Substitutions in a minibinder against methylmalonyl-CoA epimerase

The target is methylmalonyl-CoA epimerase from Gemmatimonadaceae.

Target sequence: MTEPVRRGTRIAHIGVAVRAIDELLPFMRDVLDMPEVPLGNSDGATIVGLASGDSLVELLEAQAEDTPIGKYVAKRGPGIHHVCFAVDDLDGMLQKCRDAGLRLIDETPRIGAEGKRIAFLHPSATGGVLVELSEY

Starting binder sequence: SKISEEERKELERLLAIVKEKMDIENKKADGAKAVIQELYNKGASKEDIDKAKEVLAYLQRVDYDLLLIKREIRRRLAQ

Predicted starting complex, target first:
Amino acid sequence: MTEPVRRGTRIAHIGVAVRAIDELLPFMRDVLDMPEVPLGNSDGATIVGLASGDSLVELLEAQAEDTPIGKYVAKRGPGIHHVCFAVDDLDGMLQKCRDAGLRLIDETPRIGAEGKRIAFLHPSATGGVLVELSEY
Amino acid sequence: SKISEEERKELERLLAIVKEKMDIENKKADGAKAVIQELYNKGASKEDIDKAKEVLAYLQRVDYDLLLIKREIRRRLAQ
């Protein structure tokens, strides 16, 4: 059995916090012709994916005000919440992050909305930008 | 078209029911994620992990059907 071809680091998705999915979904689906991709819920947010090539835009609507997306929108309004990069070897990449002194939110991988292993870096490590890593 | 006050009350009641059902599906999905996590932790085969991911995907399709109903109710309430 051969090893899969390594794909390298790619943008997996951009998470966009919204007050309501209906506020942005028609633009992306109907004007930009981005196919809707069913996704579940995570961290108290309803997620609708919009396909952009091999990447997604994820519209994130809080299910309650006391959730991460709810707090984000209350404090900052709607906007880009995070970027996710897919990597071939999540454990190896997290170790590279630790070796570089980058602070992690998730010290060990957890399962994200797509059933993939994921981990978030602490924004202090990345200039205030929230970065997620996911494993192919 | 505009909806009556009576229709608005009924739609709000249905919306609450759908949100409650979606909460139940969220909990089932959390359980499915926990199974996937446990399989990774014990070094399970790719085949076993993929089967567990299929369970999560099924639950997400159920949640999506509820989400479509929720979106239609919201659309009608906006009239």
């Amino acid at each position: 059995m051969t090893e899969p071809v390594r794909r390298g680091t790619r943008i997996a998705h951009i998470g966009v916090a919204v007050r309501a999915i209906d506020e942005l979904l028609p633009f992306m689906r109907d004007v930009l012709d981005m196919p809707e991709v069913p996704l579940g819920n995570s961290d108290g947010a309803t997620i609708v994916g919009l396909a952009s090539g091999d990447s997604l835009v994820e519209l994130l609507e809080a299910q309650a005000e006391d959730t991460p997306i709810g707090k984000y929108v209350a404090k900052r309004g709607p906007g880009i919440h995070h970027v996710c990069f897919a990597v071939d070897d999540l454990d190896g990449m997290l170790q590279k992050c630790r070796d570089a002194g980058l602070r992690l939110i998730d010290e060990t991988p957890r399962i994200g909305a797509e059933g993939k292993r994921i981990a978030f870096l602490h924004p202090s490590a990345t200039g205030g930008v929230l970065v997620e890593l996911s494993e192919y | 078209s505009k909806i009556s006050e009576e229709e608005r009350k009924e739609l709000e009641r249905l919306l609450a029911i759908v949100k409650e059902k979606m909460d139940i599906e969220n909990k089932k999905a959390d359980g499915a994620k926990a199974v996937i996590q446990e399989l990774y932790n014990k070094g399970a085969s790719k085949e076993d992990i993929d089967k567990a991911k299929e369970v999560l995907a099924y639950l997400q399709r159920v949640d999506y059907d509820l989400l479509l109903i929720k979106r239609e109710i919201r659309r009608r309430l906006a009239q």

All structures and binding outcomes here are computed predictions, and none has been tested by experiment.

The starting binder serves as the template, the best design so far, until a mutant outperforms it. What happens when it receives I36L, L56K and R71M?

Result: The modelled interaction gets much weaker, and no reliable binding position emerges. In the template, I36 on helix 1 rests against target I111, while R71 on helix 2 lies against target L25 and pairs with target E36, close to the like charge of target R29. L56 is marginal. Methionine cannot keep the salt bridge, but any of the substitutions could be responsible.

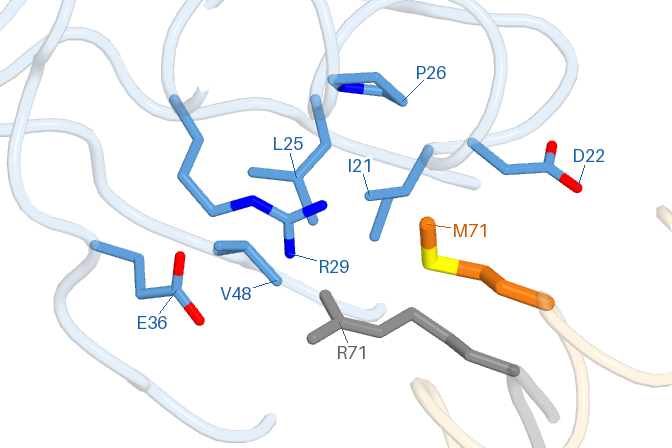
R71M near target L25, R29 and E36, with the old side chain gray, the new one orange and target residues blue. Throughout, dashed lines are the polar contacts of just the one model drawn; a bond that most other predictions lack is treated as absent in the text.

How does the template respond to K33N with L56M?

Result: The pair is expected to hurt badly, leaving the binder's placement uncertain. K33 normally hydrogen-bonds to the backbone of target N41 and leans on target I111. Asparagine may be too short to do both, though L56M could also contribute.

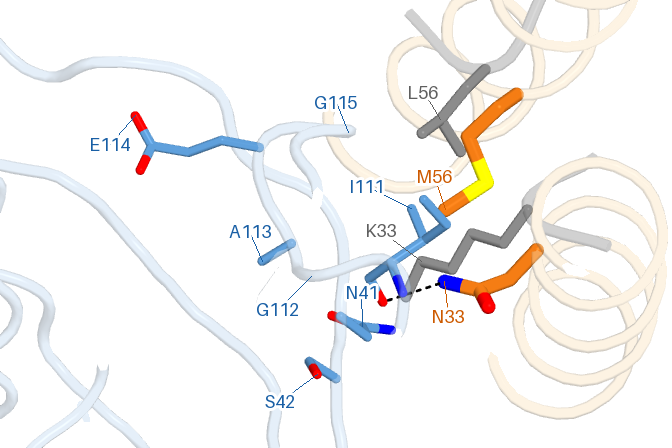
K33N and L56M with target N41, I111 and A113.

What is the effect of K53E, L56F and R74H, all on helix 2?

Result: The modelled interaction gets weaker. F56 settles against target A113 and G115, and position 53 stays peripheral. Histidine, shorter and mostly uncharged, loses the salt bridge from R74 to target E61, which may outweigh the added packing.

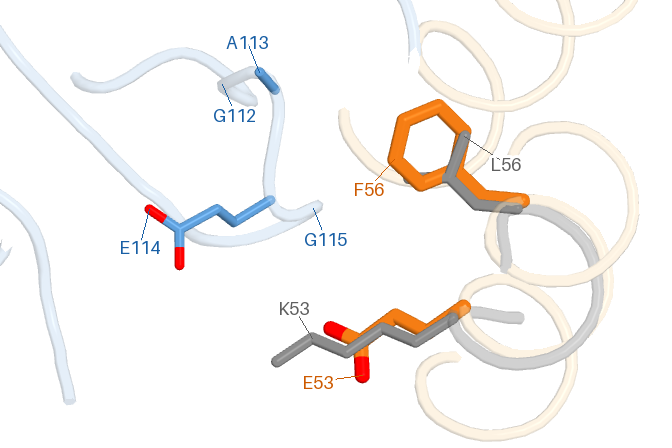
L56F and K53E beside target A113, E114 and G115.

Do K33N, L56I and R71F together help or hurt?

Result: They are expected to hurt. N33 loses the bond to target N41 and only grazes target I111, while I56 has no lasting contact. F71 gives up the salt bridge to target E36 and lies against target I21 and D22. New contacts elsewhere, including a salt bridge from R74 to target D22, apparently do not compensate.

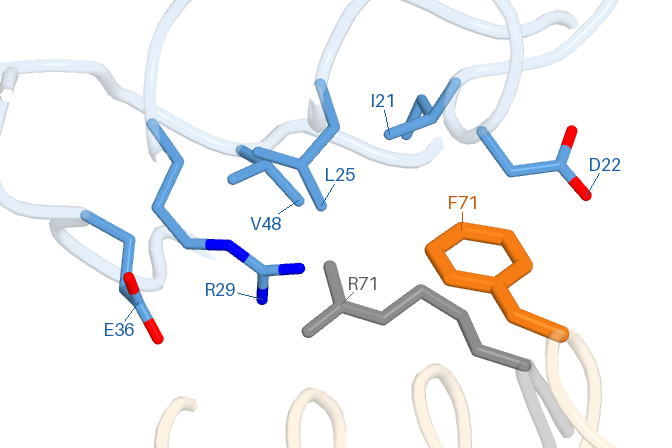
R71F among target I21, D22, L25 and E36.

What does Q37F do on its own?

Result: Predicted binding is essentially unchanged, so the template keeps Q37. Both side chains rest on target I111, and the greasier ring brings no evident advantage.

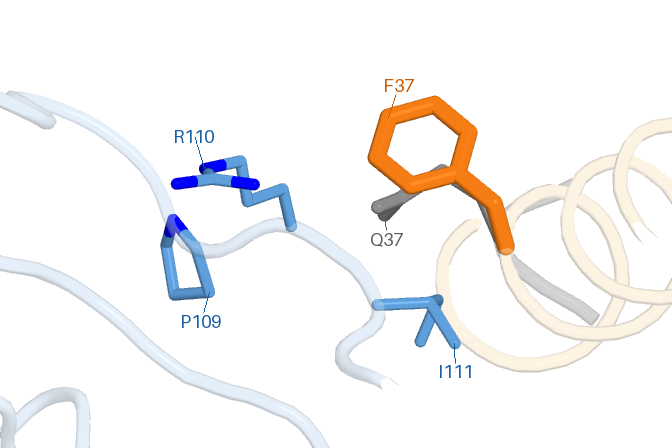
Q37F next to target P109, R110 and I111.

How does a mutant carrying N26Q, Y64A and R71Q fare?

Result: The modelled interaction weakens sharply, with no dependable bound arrangement. In the template, N26 hydrogen-bonds to target N41, and Y64 covers target P38 and bonds to target E36. Removing both the tyrosine ring and the charge of R71 plausibly leaves E36 without partners.

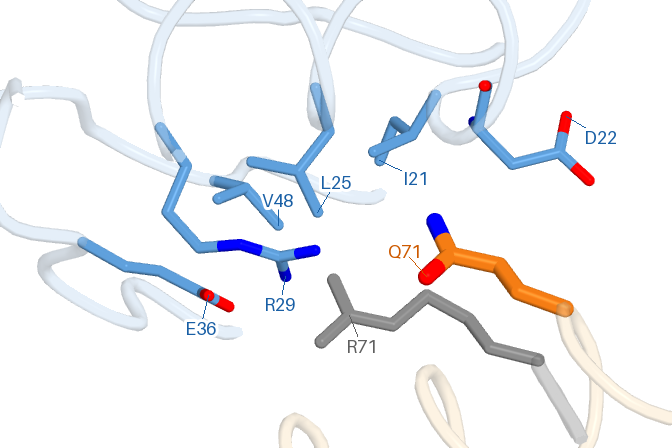
R71Q near target D22, L25, R29 and E36.

What if N26Q is the only substitution?

Result: The prediction holds level, and N26 stays. The longer amide still touches and hydrogen-bonds to target N41. This points to Y64A, R71Q or both as the likelier trouble in the previous mutant.

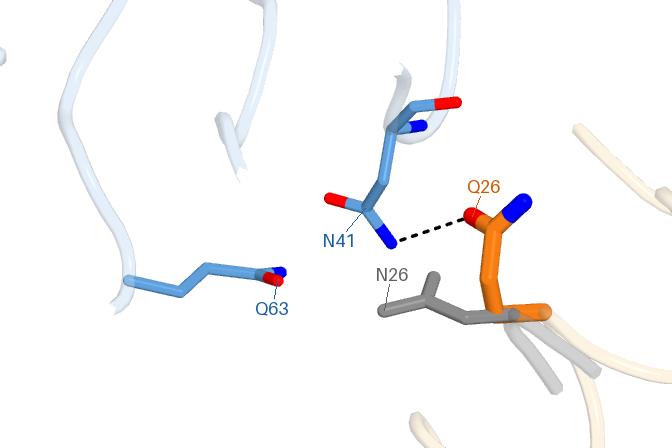
N26Q with target N41 and Q63.

What follows from combining I36Y, Y40E and R74L?

Result: A large loss of binding is predicted, and the binder finds no clear position. I36 and Y40 both lie against target I111, with Y40 also reaching target R117. Added bulk at 36 and a charge at 40 may spoil this nonpolar packing, while leucine cannot replace the salt bridge from R74 to target E61.

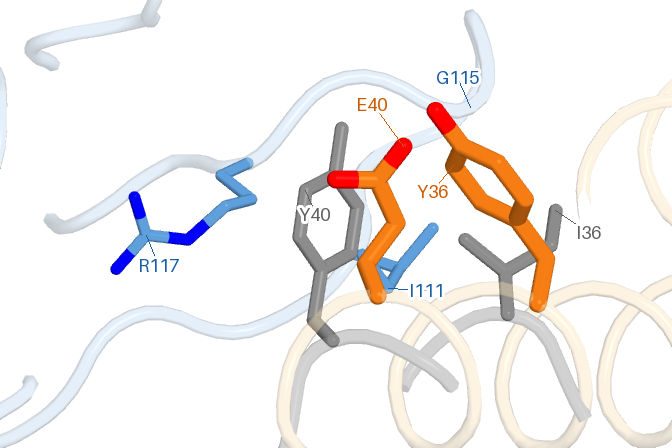
I36Y and Y40E, overlaid on the template's pose, by target I111, G115 and R117.

How does R71N alone compare with the template?

Result: The modelled interaction gets stronger, and this mutant becomes the template. N71 gives up the salt bridge to target E36 but touches and hydrogen-bonds to target D22. Y64 gains a bond to target R29, and Q60 gains packing on target P38 and a bond to the backbone of target L39. A short, neutral amide probably suits this spot by engaging D22 without repelling R29. Methionine, phenylalanine and glutamine also removed the charge, but other substitutions obscured their effects.

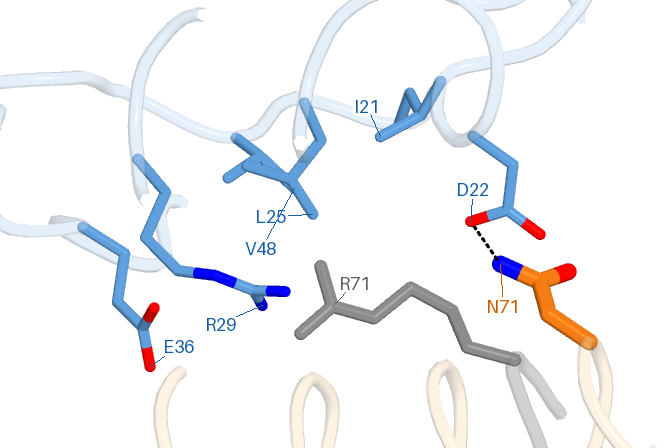
R71N among target D22, L25, R29 and E36.

With N71 in place, what do K33E, L56F and L67E do?

Result: They are expected to hurt severely, and the model cannot place the binder with confidence. Glutamate at 33 cannot donate lysine's hydrogen bond to the backbone of target N41. At 67, it replaces a leucine resting on target T46 with a charge near target E61. Either could be costly.

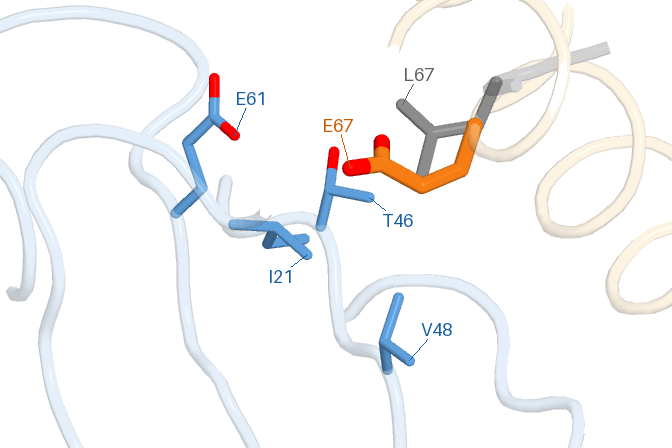
L67E near target I21, T46, V48 and E61.

What comes of pairing K33S with I36L?

Result: Predicted binding falls steeply, with no trustworthy complex. Both original residues contact target I111. Serine lacks lysine's reach and leucine branches differently from isoleucine, so the fit around I111 may suffer from both sides.

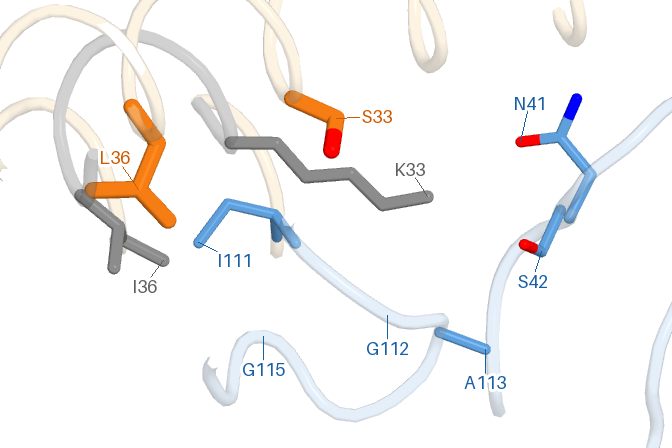
K33S and I36L with target N41 and I111.

How do K53R and D63Q affect the interface?

Result: The pair is expected to help, and both substitutions join the template. K53 only skimmed the target, whereas R53 lies along target G115 and K116 and hydrogen-bonds to the G115 backbone. Position 63 only brushes target G40 and N41 before and after. Some contacts fade, including that of L67 with target T46. Arginine's new hold is the more visible explanation, but neither substitution is tested alone.

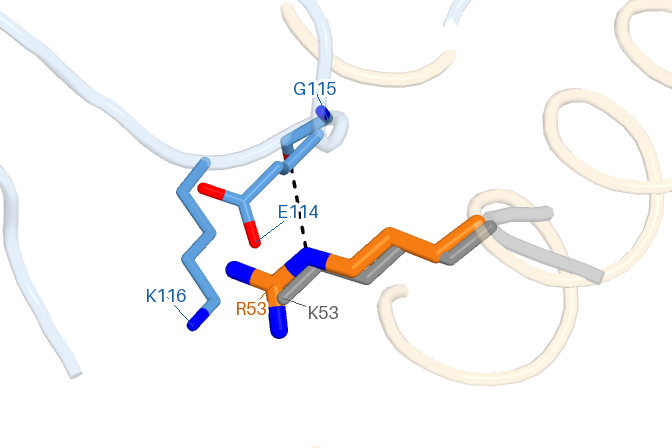
K53R beside target E114, G115 and K116.

What happens when Q60Y and Y64R are added?

Result: The modelled interaction becomes far weaker. Y60 spreads over more of the target but loses the bond Q60 made to the backbone of target L39. R64 trades tyrosine's hydrogen bond to target E36 for a salt bridge, while bringing positive charge close to target R29. That repulsion, which recalls R71, may share the blame with the lost backbone bond.

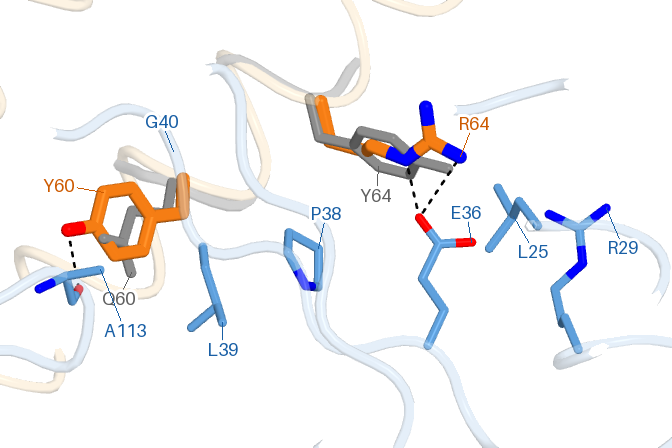
Q60Y and Y64R with target R29, E36, P38, L39 and A113.

How does the template take I36V, Q37E and L56A?

Result: This mutant is expected to bind much more weakly and has no settled position. I36 and Q37 both pressed on target I111, while L56 made only glancing contact. Shrinking one partner of I111 and charging another may undermine that patch.

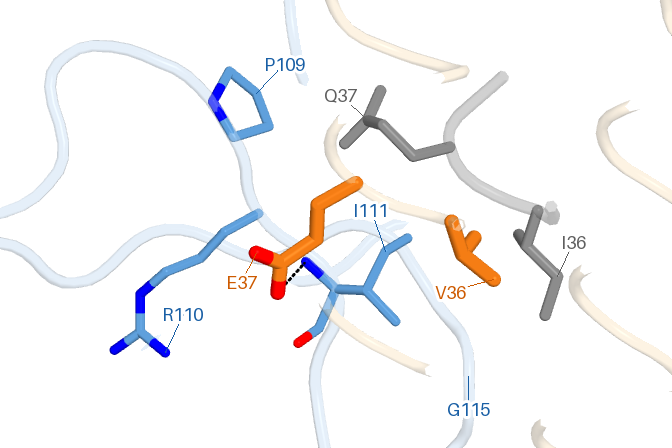
Q37E and I36V near target R110, I111 and G115.

What does Y64N do by itself?

Result: It is expected to hurt a great deal. Tyrosine lay against target E36, P38 and V48 and hydrogen-bonded to E36, whereas asparagine keeps only the contact with P38. Gains elsewhere, including a salt bridge from R74 to target E61, apparently cannot make up for leaving E36 unattended.

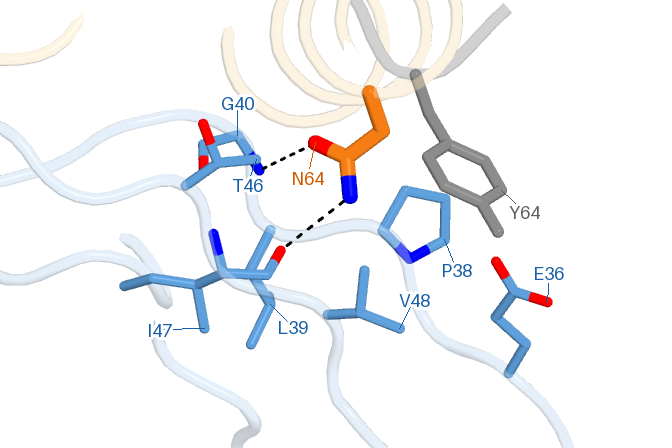
Y64N near target E36, P38 and V48.

And what if Y64N comes with Y40F and L68H?

Result: Here the modelled interaction gets stronger, and all three are carried forward. F40 keeps tyrosine's contacts with target I111 and R117. L68 had no lasting contact, but H68 hydrogen-bonds to target E36, and now N64 does too. On helix 1, D30 takes over from N26 in bonding to target N41. Histidine may supply the support that N64 lacked alone, although a contribution from Y40F cannot be excluded.

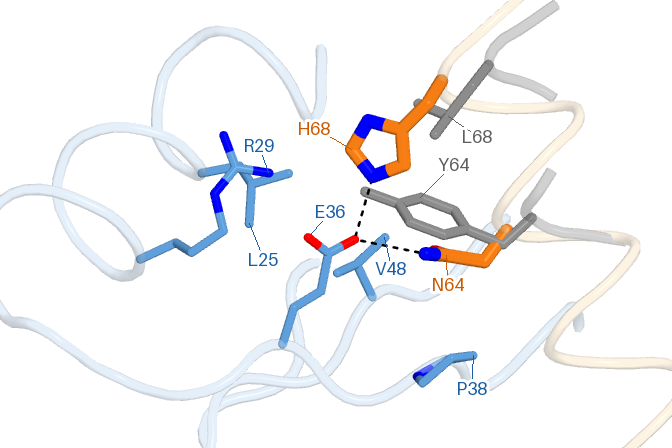
Y64N and L68H with target R29, E36 and P38.

What do L56P, Q60H and R61H do to this template?

Result: Predicted binding gets weaker. H60 preserves glutamine's bonds to the backbone of target L39 and A113, H61 still rests on target P38, and P56 loses only fleeting contacts. The contacts do not explain the decline, though proline may strain helix 2.

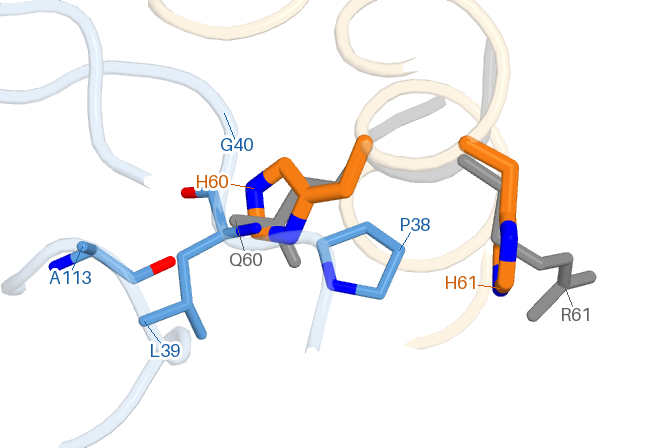
Q60H and R61H by target P38, L39, G40 and A113.

What is the outcome of K33W with F40N?

Result: The modelled interaction weakens greatly. W33 spreads across target S42, I111, G112 and A113 but loses lysine's bond to the backbone of target N41. Binder D30 and Q63 lose their bonds to N41 too, although N26 regains one. N40 keeps its neighbors and adds a bond to target R117. The disturbance around N41 and the missing ring at 40 are both plausible causes.

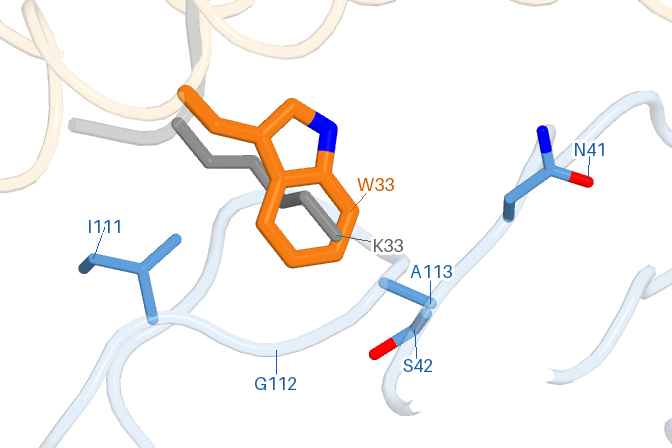
K33W with target N41, S42, I111 and A113.

The best design overall carries Y40F, K53R, D63Q, Y64N, L68H and R71N. Its interface is confidently modelled, and it is predicted to bind much better than the starting binder.

Final binder sequence: SKISEEERKELERLLAIVKEKMDIENKKADGAKAVIQELFNKGASKEDIDKAREVLAYLQRVQNDLLHIKNEIRRRLAQ

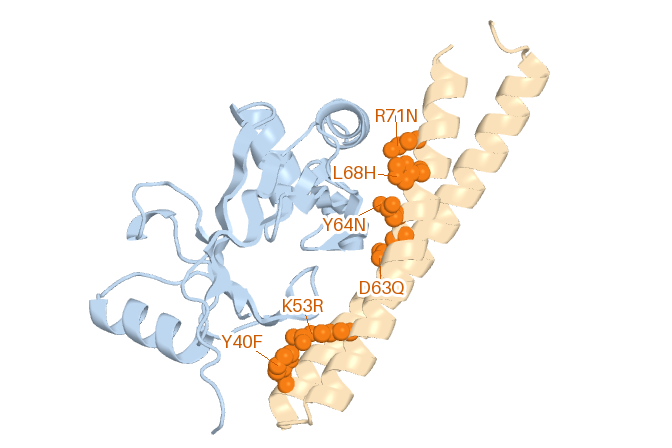
The whole final complex, with the target pale blue, the binder pale orange and side chains that differ from the start as orange spheres.

On helix 1, the predictions favor keeping K33, I36, Q37 and an aromatic ring at 40 around target I111, although phenylalanine is tolerated at 37. Every mutant that alters K33 or I36 does worse, but neither is ever changed alone. Target N41 is met by hydrogen bonds from K33, D30 and Q63, with N26 packed alongside.

On helix 2, the predictions favor polar side chains that reach the target's backbone: R53 to target G115, and Q60 to target L39 and A113. Target E36 is best served by hydrogen-bond donors, either Y64 or N64 accompanied by H68. L67 rests on target T46, and the small, neutral N71 sits against target D22, which also pairs with binder R75. The predictions argue against positive charge at 64 or 71 near target R29, against shrinking Y64 without another partner for target E36, and against trading backbone hydrogen bonds for bulk.